# Design review of a minibinder against a halobacterial DUF4440 domain-containing protein

The target was a DUF4440 domain-containing protein from Halobacteria.

Target sequence: MATQTESNTELVRQYLAAFNDRDREALSELLAEDVVEHGIHDELHGVDELLEKLESHFEPFPDYSGTTETMVTEGDLVAVRYTVGGTHTGAYRDVEPTGHVAEWTGMAMYRIEDGEIAEVWLEEDRLELLEQLEVVDPPAHLRI

Starting binder: MEDYSPIIRAMLQQIYREVKDPKERRRLAVQFYRLYRKMKGEDDMSDAEIVREVDEMLAELDSS

Co-folded model of the target and the binder:
């Protein structure tokens, strides 16, 4: 029988797979109705806002995909270290498509409540992304 | 810091096992500790304090 820890881990694994597949129905089922995401730029409330953000990930990188490098679970928290990437073929902010393949790292924390993802925190290395697109030189003193 | 959160200890142990470059270990550990602080709603530590806490945690892993 699965433990609560095993169930929480599997829930997040399913969420990450559904994200890669752009499976909006699956994502909606795994997220609490009143989910909150504390993102890099913003705070999102409710499933609809998270699903709209999903689309913004694929606009500049239609082949956007993530790989889980590390996953640990303690109680109702699941922490993930991941690598994401894609080919830059759409506009990204003020950057026109470069055609470069980009790969960058991030981390996420998921809080599980009643078998659903209730809260998400994200941290990503945006300087790493810009370096991969060759938009910036990576001087040591500007690393964040 | 003697009482690390179980989630921090678990992640740092896995980073230590998976990543061998000390500079990369430190970078990832700092990144995760910032994430944890965000989760706690605690944003009152300087970058120097964060690095010091991380260095202490990694030193404990090296000695175990």
């Amino acid at each position: 029988m699965a433990t609560q820890t095993e169930s929480n881990t599997e829930l997040v694994r399913q969420y990450l797979a559904a994200f890669n597949d752009r499976d909006r129905e699956a994502l909606s089922e795994l997220l609490a109705e009143d989910v909150v995401e504390h993102g890099i730029h913003d705070e999102l409330h409710g499933v609809d806002e998270l699903l709209e953000k999903l689309e913004s990930h694929f606009e500049p990188f239609p082949d956007y995909s993530g790989t889980t490098e590390t996953m640990v679970t303690e109680g109702d928290l699941v922490a993930v270290r991941y690598t994401v990437g894609g080919t830059h073929t759409g506009a990204y902010r003020d950057v026109e498509p470069t055609g470069h393949v980009a790969e960058w790292t991030g981390m996420a924390m998921y809080r599980i409540e009643d078998g659903e993802i209730a809260e998400v925190w994200l941290e990503e290395d945006r300087l790493e992304l810009l370096e991969q697109l060759e938009v910036v030189d990576p001087p040591a003193h500007l690393r964040i | 810091m003697e009482d690390y959160s179980p989630i921090i200890r678990a992640m740092l142990q896995q980073i230590y096992r998976e990543v061998k470059d000390p500079k990369e270990r430190r970078r990832l550990a700092v990144q995760f500790y910032r994430l944890y602080r965000k989760m706690k709603g605690e944003d009152d530590m300087s970058d120097a304090e964060i690095v010091r806490e991380v260095d202490e945690m990694l030193a404990e892993l090296d000695s175990s």

All structures were computed, and the binding outcomes were predicted from those models rather than measured.

1. I7->L + L28->Q + M39->A was predicted to bind about as tightly as the starting design, which remained the template. On the binder's first helix, L7 kept most of isoleucine's contacts but lost target L77. On the second, Q28 hydrogen-bonded to target R81, while A39 also lost L77. Gains and losses may have cancelled.

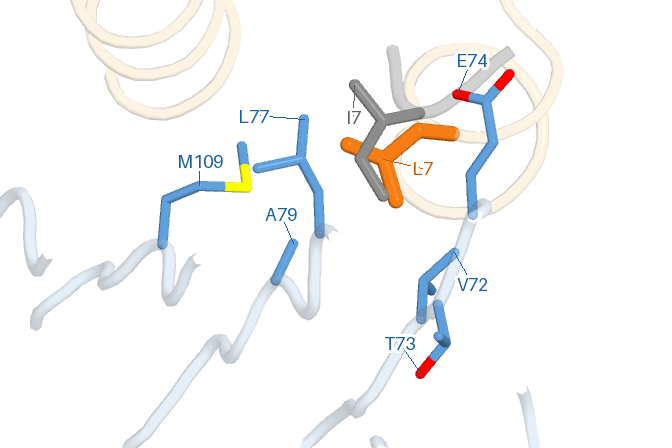
I7->L (old side chain gray, new orange) is shown with target V72, E74, L77, A79 and M109 in blue. Only one of the repeated predictions is pictured each time, with dashes for its possible hydrogen bonds; a bond that most other predictions lack is treated as absent in the text.

2. A10->L + Q31->D was predicted to bind more weakly. L10 still lay against target V72 and also reached E74, and D31 touched target M107 as glutamine had. These contacts did not explain the decline, although a carboxylate near target E123, E124 and D125 could have been repelled.

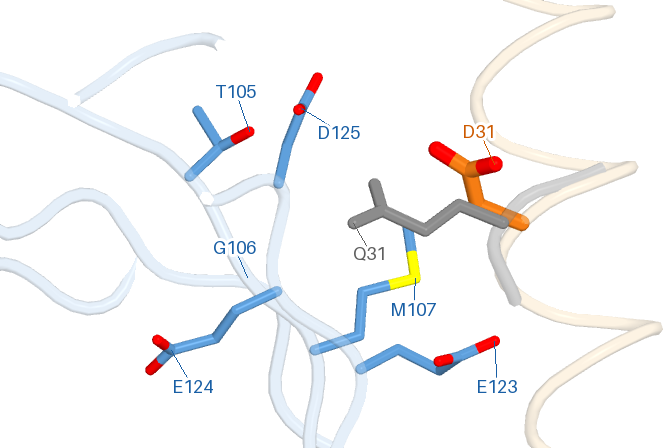
Q31->D is shown with target M107, E123, E124 and D125.

3. M11->T + R27->Q + L35->V weakened predicted binding. M11 had spanned target T70, V72, A79 and V80, whereas threonine reached only A79. Q27 gave up the salt bridge to target D125, and V35 lost target A108, M109 and L122. The shorter side chains probably covered the target's sheet less well, though no single mutation could be blamed.

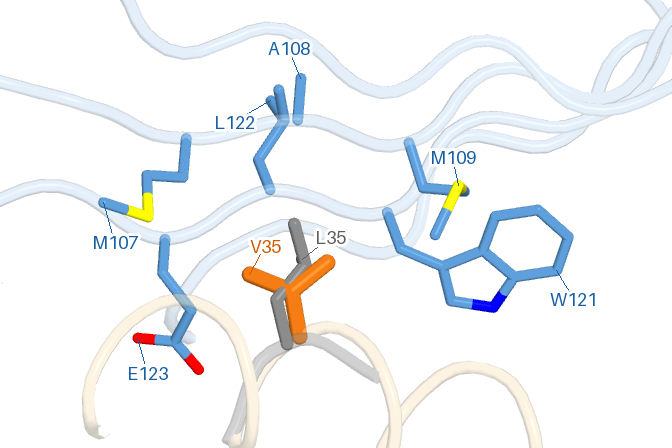
L35->V is shown with target M107, M109, W121 and E123.

4. Q14->L + Q31->F was predicted to bind far more weakly. In the template, Q14 had rested on target T70 and V72, and Q31 on M107. The mutant could not be placed reliably on the target, so its contacts offered no explanation.

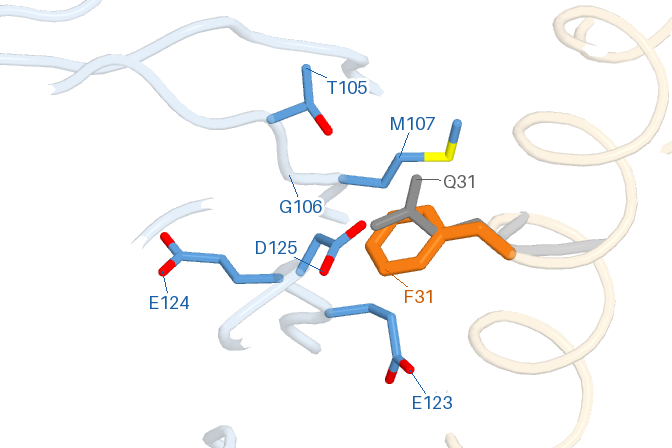
Q31->F is overlaid on the template's pose, beside target T105, M107 and E123.

5. L28->Q + Q31->L was predicted to bind more tightly and became the template. Where Q31 had touched only target M107, leucine lay across two strands, contacting T105 through M107 and E123 through D125. Q28 exchanged leucine's packing against target R81 and M107 for a hydrogen bond to R81 and contact with T105. Leucine's broader coverage was a plausible source of the gain, but neither mutation was tested alone.

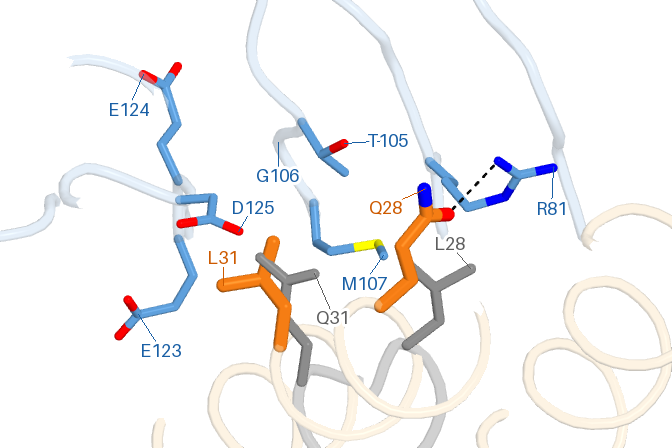
L28->Q + Q31->L is shown with target R81, T105, M107 and E123.

6. For I7->W + A10->F, predicted binding was far weaker. W7 retained isoleucine's partners and added target T73, while F10 touched only target V72, as alanine had. Nearby, binder P6 lost target E74 and binder M11 lost V80. These changes were modest for so large a drop, though the bulky rings may have kept the first helix from seating closely.

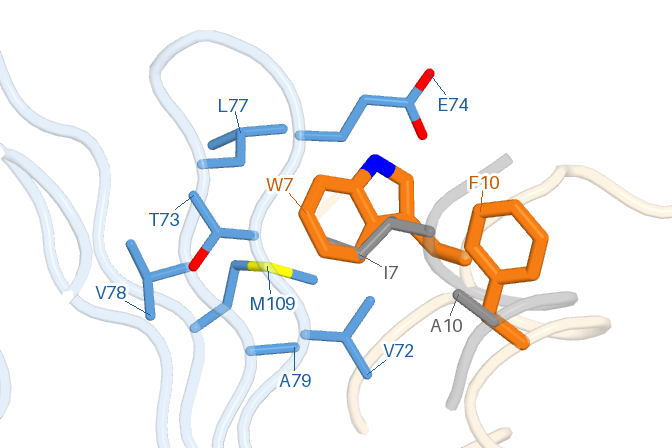
I7->W + A10->F is shown with target V72, T73, E74 and L77.

7. R27->Y + M39->W was predicted to bind more weakly. R27 had formed salt bridges with target D125 and E131, whereas tyrosine leaned on target H141 and L142. W39 met the same residues as methionine, and binder F32 lost target M109. The new aromatic contacts apparently did not make up for the lost charge pairing and packing.

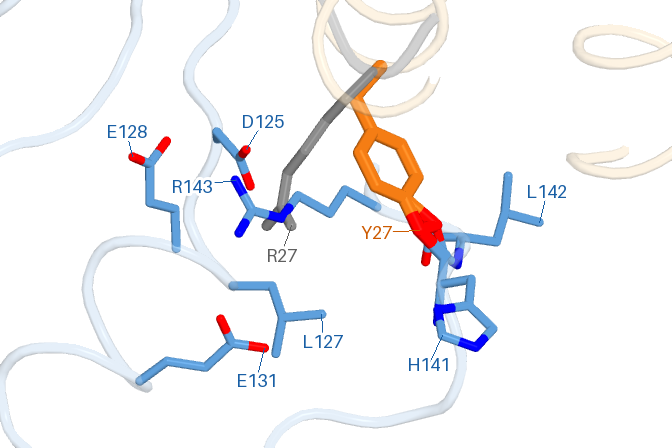
R27->Y is shown with target D125, E131, H141 and L142.

8. I7->T + L31->Q gave weaker predicted binding. T7 hydrogen-bonded to target E74 but abandoned the nonpolar V72, L77, A79 and M109. Q31 bonded to the target backbone at T105 and E123 yet covered less of the sheet than leucine. Polar groups must shed water to form such bonds, which may be why they failed to replace the packing.

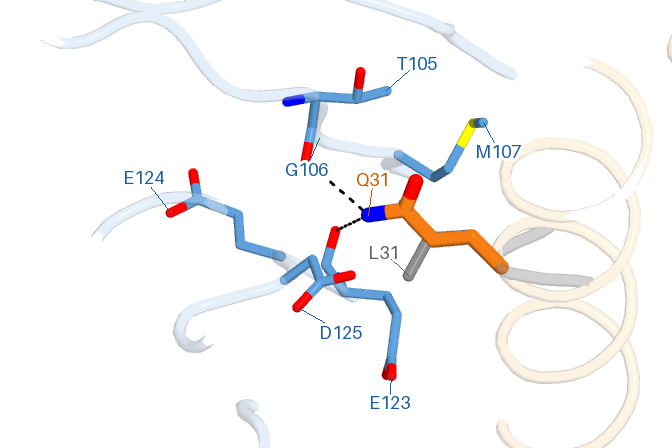
L31->Q is shown with target T105, M107 and E123.

9. Y4->H + L61->I + S63->A was predicted to bind more tightly and was carried forward as the template. Binder position 4 lay in a loop and positions 61 and 63 in the third helix, and none held a steady contact with the target before or after. The interface did not account for the gain.

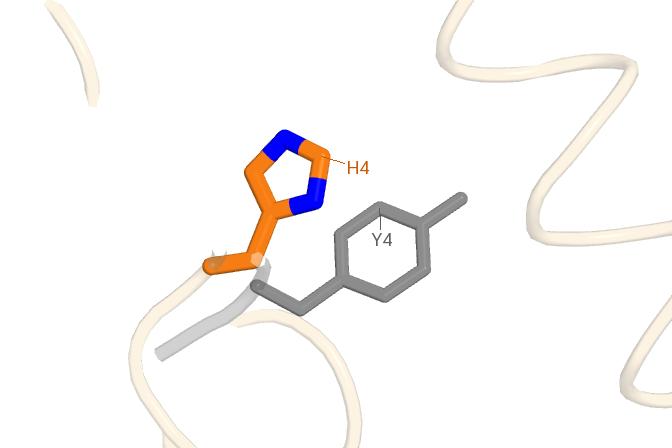
Y4->H is shown with no target residue close enough to draw.

10. D3->Q + P6->G left predicted binding about the same, so the template was kept. Binder loop position 3 made no lasting contact in either form. G6 gave up most of proline's contact with target E74, but the backbone of binder I7 gained a hydrogen bond to that glutamate, perhaps compensating.

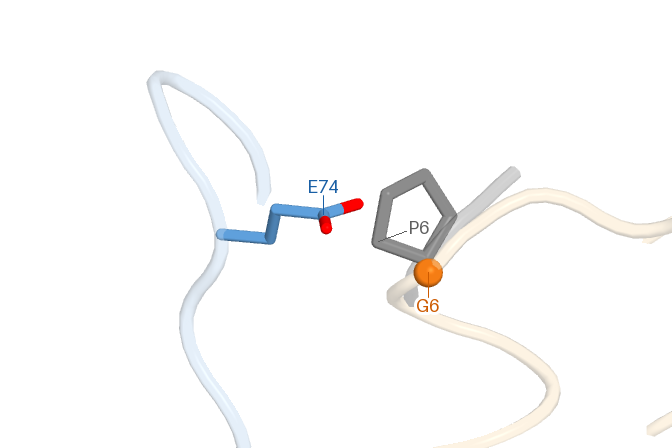
P6->G is shown beside target E74.

11. E24->F + R27->N + F32->L was predicted to bind more weakly. F24 removed a negative charge near target E128 and reached T105. However, N27 lost the salt bridges to target D125 and E131, L32 kept target M107 but lost A79 and M109, and binder Q28 no longer hydrogen-bonded to R81. Those losses seemed to outweigh any relief from repulsion.

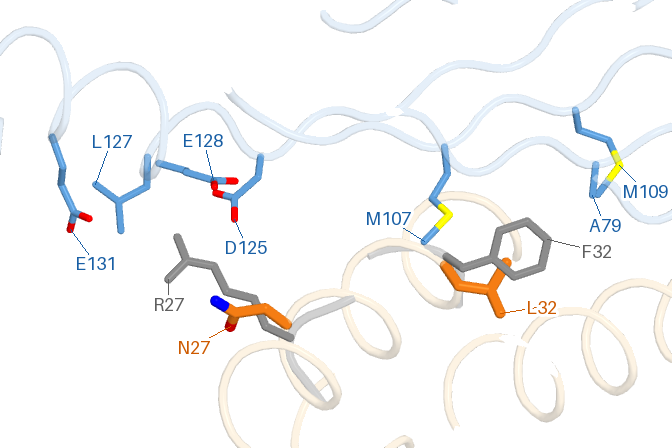
R27->N + F32->L is shown with target A79, M107, M109, D125 and E131.

12. With L31->A + L35->Q, the mutant was predicted to bind far more weakly. Both leucines had spread across the target's strands from the second helix. A31 only grazed target E123, and Q35 traded most of its packing for hydrogen bonds to the target backbone at M107 and W121. Together they probably stripped out the interface's nonpolar centre.

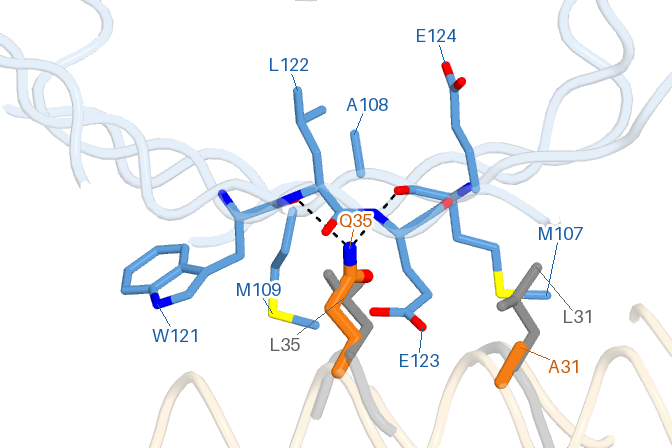
L31->A + L35->Q is shown with target M107, M109, W121 and E123.

13. D3->K + P6->G + Q14->E made no appreciable difference to predicted binding and was not adopted. K3, like aspartate, found no steady partner, and E14 rested on target T70 as glutamine had. G6 again loosened its contact with target E74 while the binder's I7 backbone bonded to it, suggesting a tolerant edge of the interface.

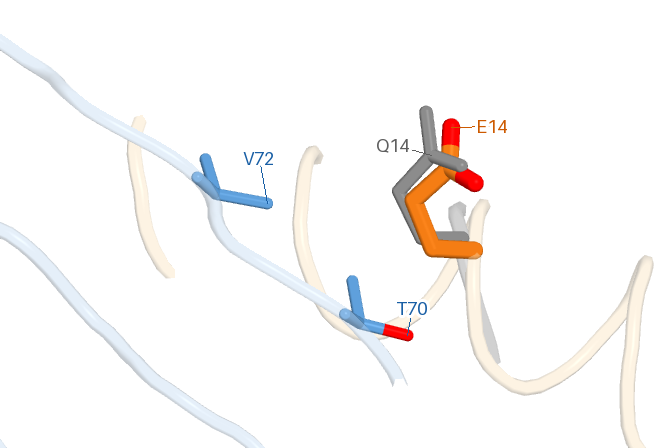
Q14->E is shown with target T70 and V72.

14. P6->A + Q28->M + K38->Y sharply weakened predicted binding. A6 still touched target E74, but M28 replaced the hydrogen bond to target R81 with packing. Y38 reached target H38 while losing lysine's salt bridge to E123 and its bond to the L122 backbone. Binder L31 also lost part of its footprint. Since leucine and glutamine at 28 had fared similarly in mutant 1, albeit among other mutations, the lost lysine was a reasonable suspect.

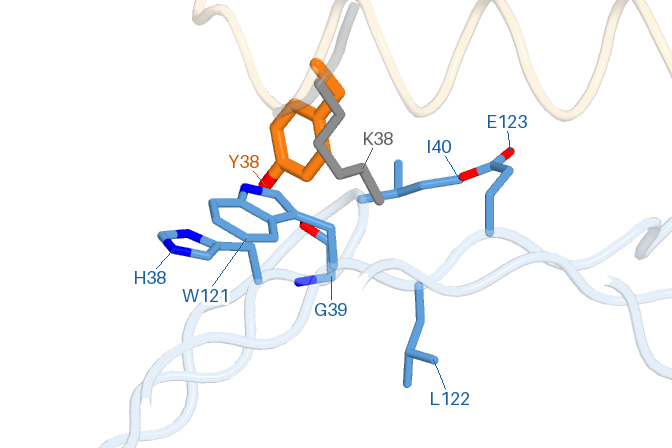
K38->Y is shown with target H38, G39, W121, L122 and E123.

15. E2->Y + A29->G was predicted to bind about as tightly as the template, which stayed in place. Neither binder position, one in the opening loop and one in the second helix, engaged the target steadily before or after, consistent with the lack of effect.

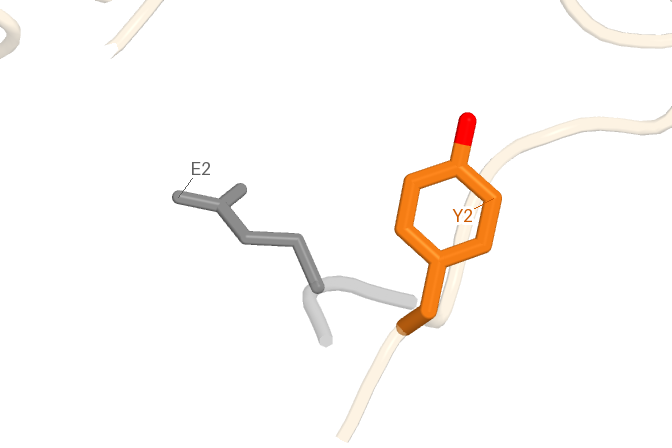
E2->Y is shown with no target residue near enough to appear.

16. R27->F + F32->L was predicted to bind more weakly. F27 lay against target D125 but could not form arginine's salt bridges. L32 merely brushed target M107, where phenylalanine had covered A79, M107 and M109. As in mutant 11, binder Q28 lost its hydrogen bond to target R81, hinting that these neighbours helped position it.

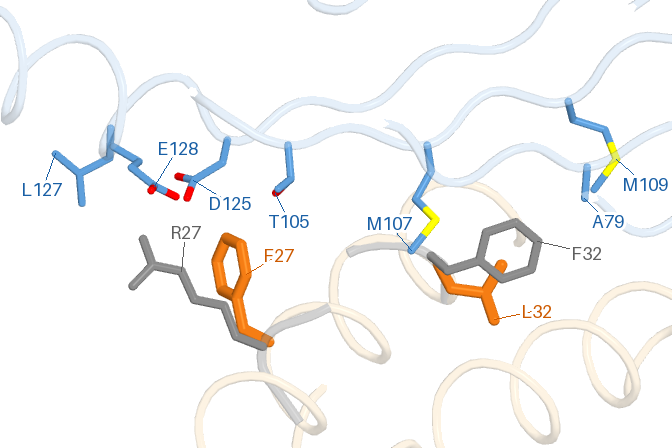
R27->F + F32->L is shown with target A79, M107, M109 and D125.

17. L35->Q + M39->W led to far weaker predicted binding. Q35 retained only target M107 and E123, while W39 left target L77 and took over the patch that L35 had occupied. The binder shifted, breaking the salt bridges from its E18 to target R81 and from its R27 to D125. Filling that patch from a helical turn away seemed to pull the interface out of register.

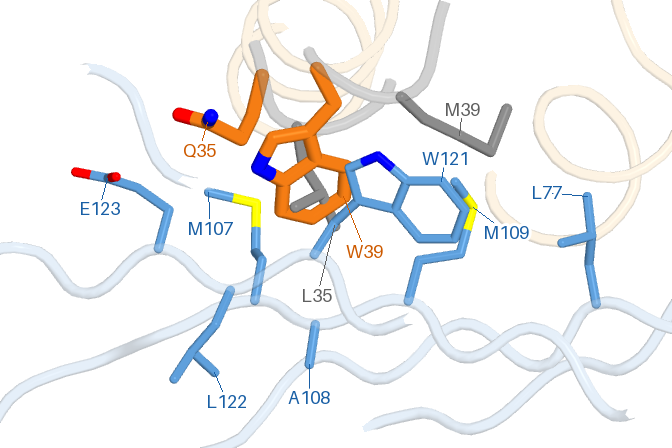
L35->Q + M39->W is shown with target L77, M107, M109, W121 and E123.

The best design was mutant 9, which carried Y4->H + L28->Q + Q31->L + L61->I + S63->A. It was predicted to bind more tightly than the start, and its interface was modelled with confidence.

Final binder: MEDHSPIIRAMLQQIYREVKDPKERRRQAVLFYRLYRKMKGEDDMSDAEIVREVDEMLAEIDAS

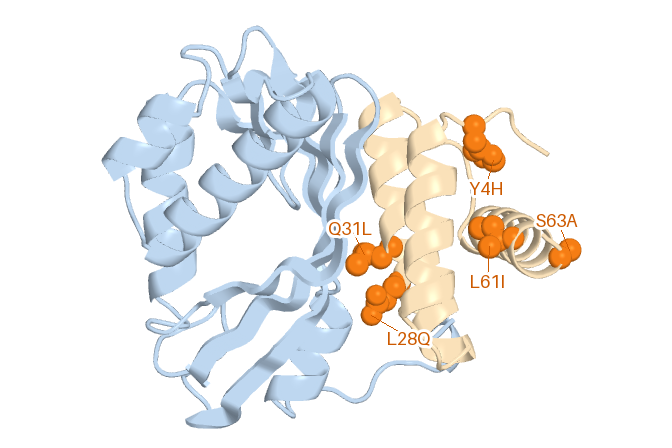
The final complex is shown with the target pale blue, the binder pale orange and the mutated side chains as orange spheres.

Overall, the predictions favored a nonpolar face on two helices laid across the target's sheet. Binder L31 and L35 spanned the strands bearing target M107 and E123, and the ring of binder F32 covered A79, M107 and M109. On the first helix, binder M11 reached from target T70 to R81, and position 7 appeared to suit isoleucine or leucine. Around this centre, the models favored complementary polar groups: binder R27 with target D125 and E131, binder K38 with target E123, and binder Q28 and the never-mutated E18 with target R81.

Because mutations always came in groups, these preferences remained inferences. The predictions disfavored mutants with small or polar residues at binder positions 7, 11, 31 and 35, new aromatic rings at 7, 10, 31 and 39, leucine at 32, or no positive charge at 27 or 38. They tolerated changes at 2, 3 and 29, glycine at 6, glutamate at 14 and alanine at 39. Hydrogen bonds gained at the expense of central packing consistently accompanied weaker predicted binding.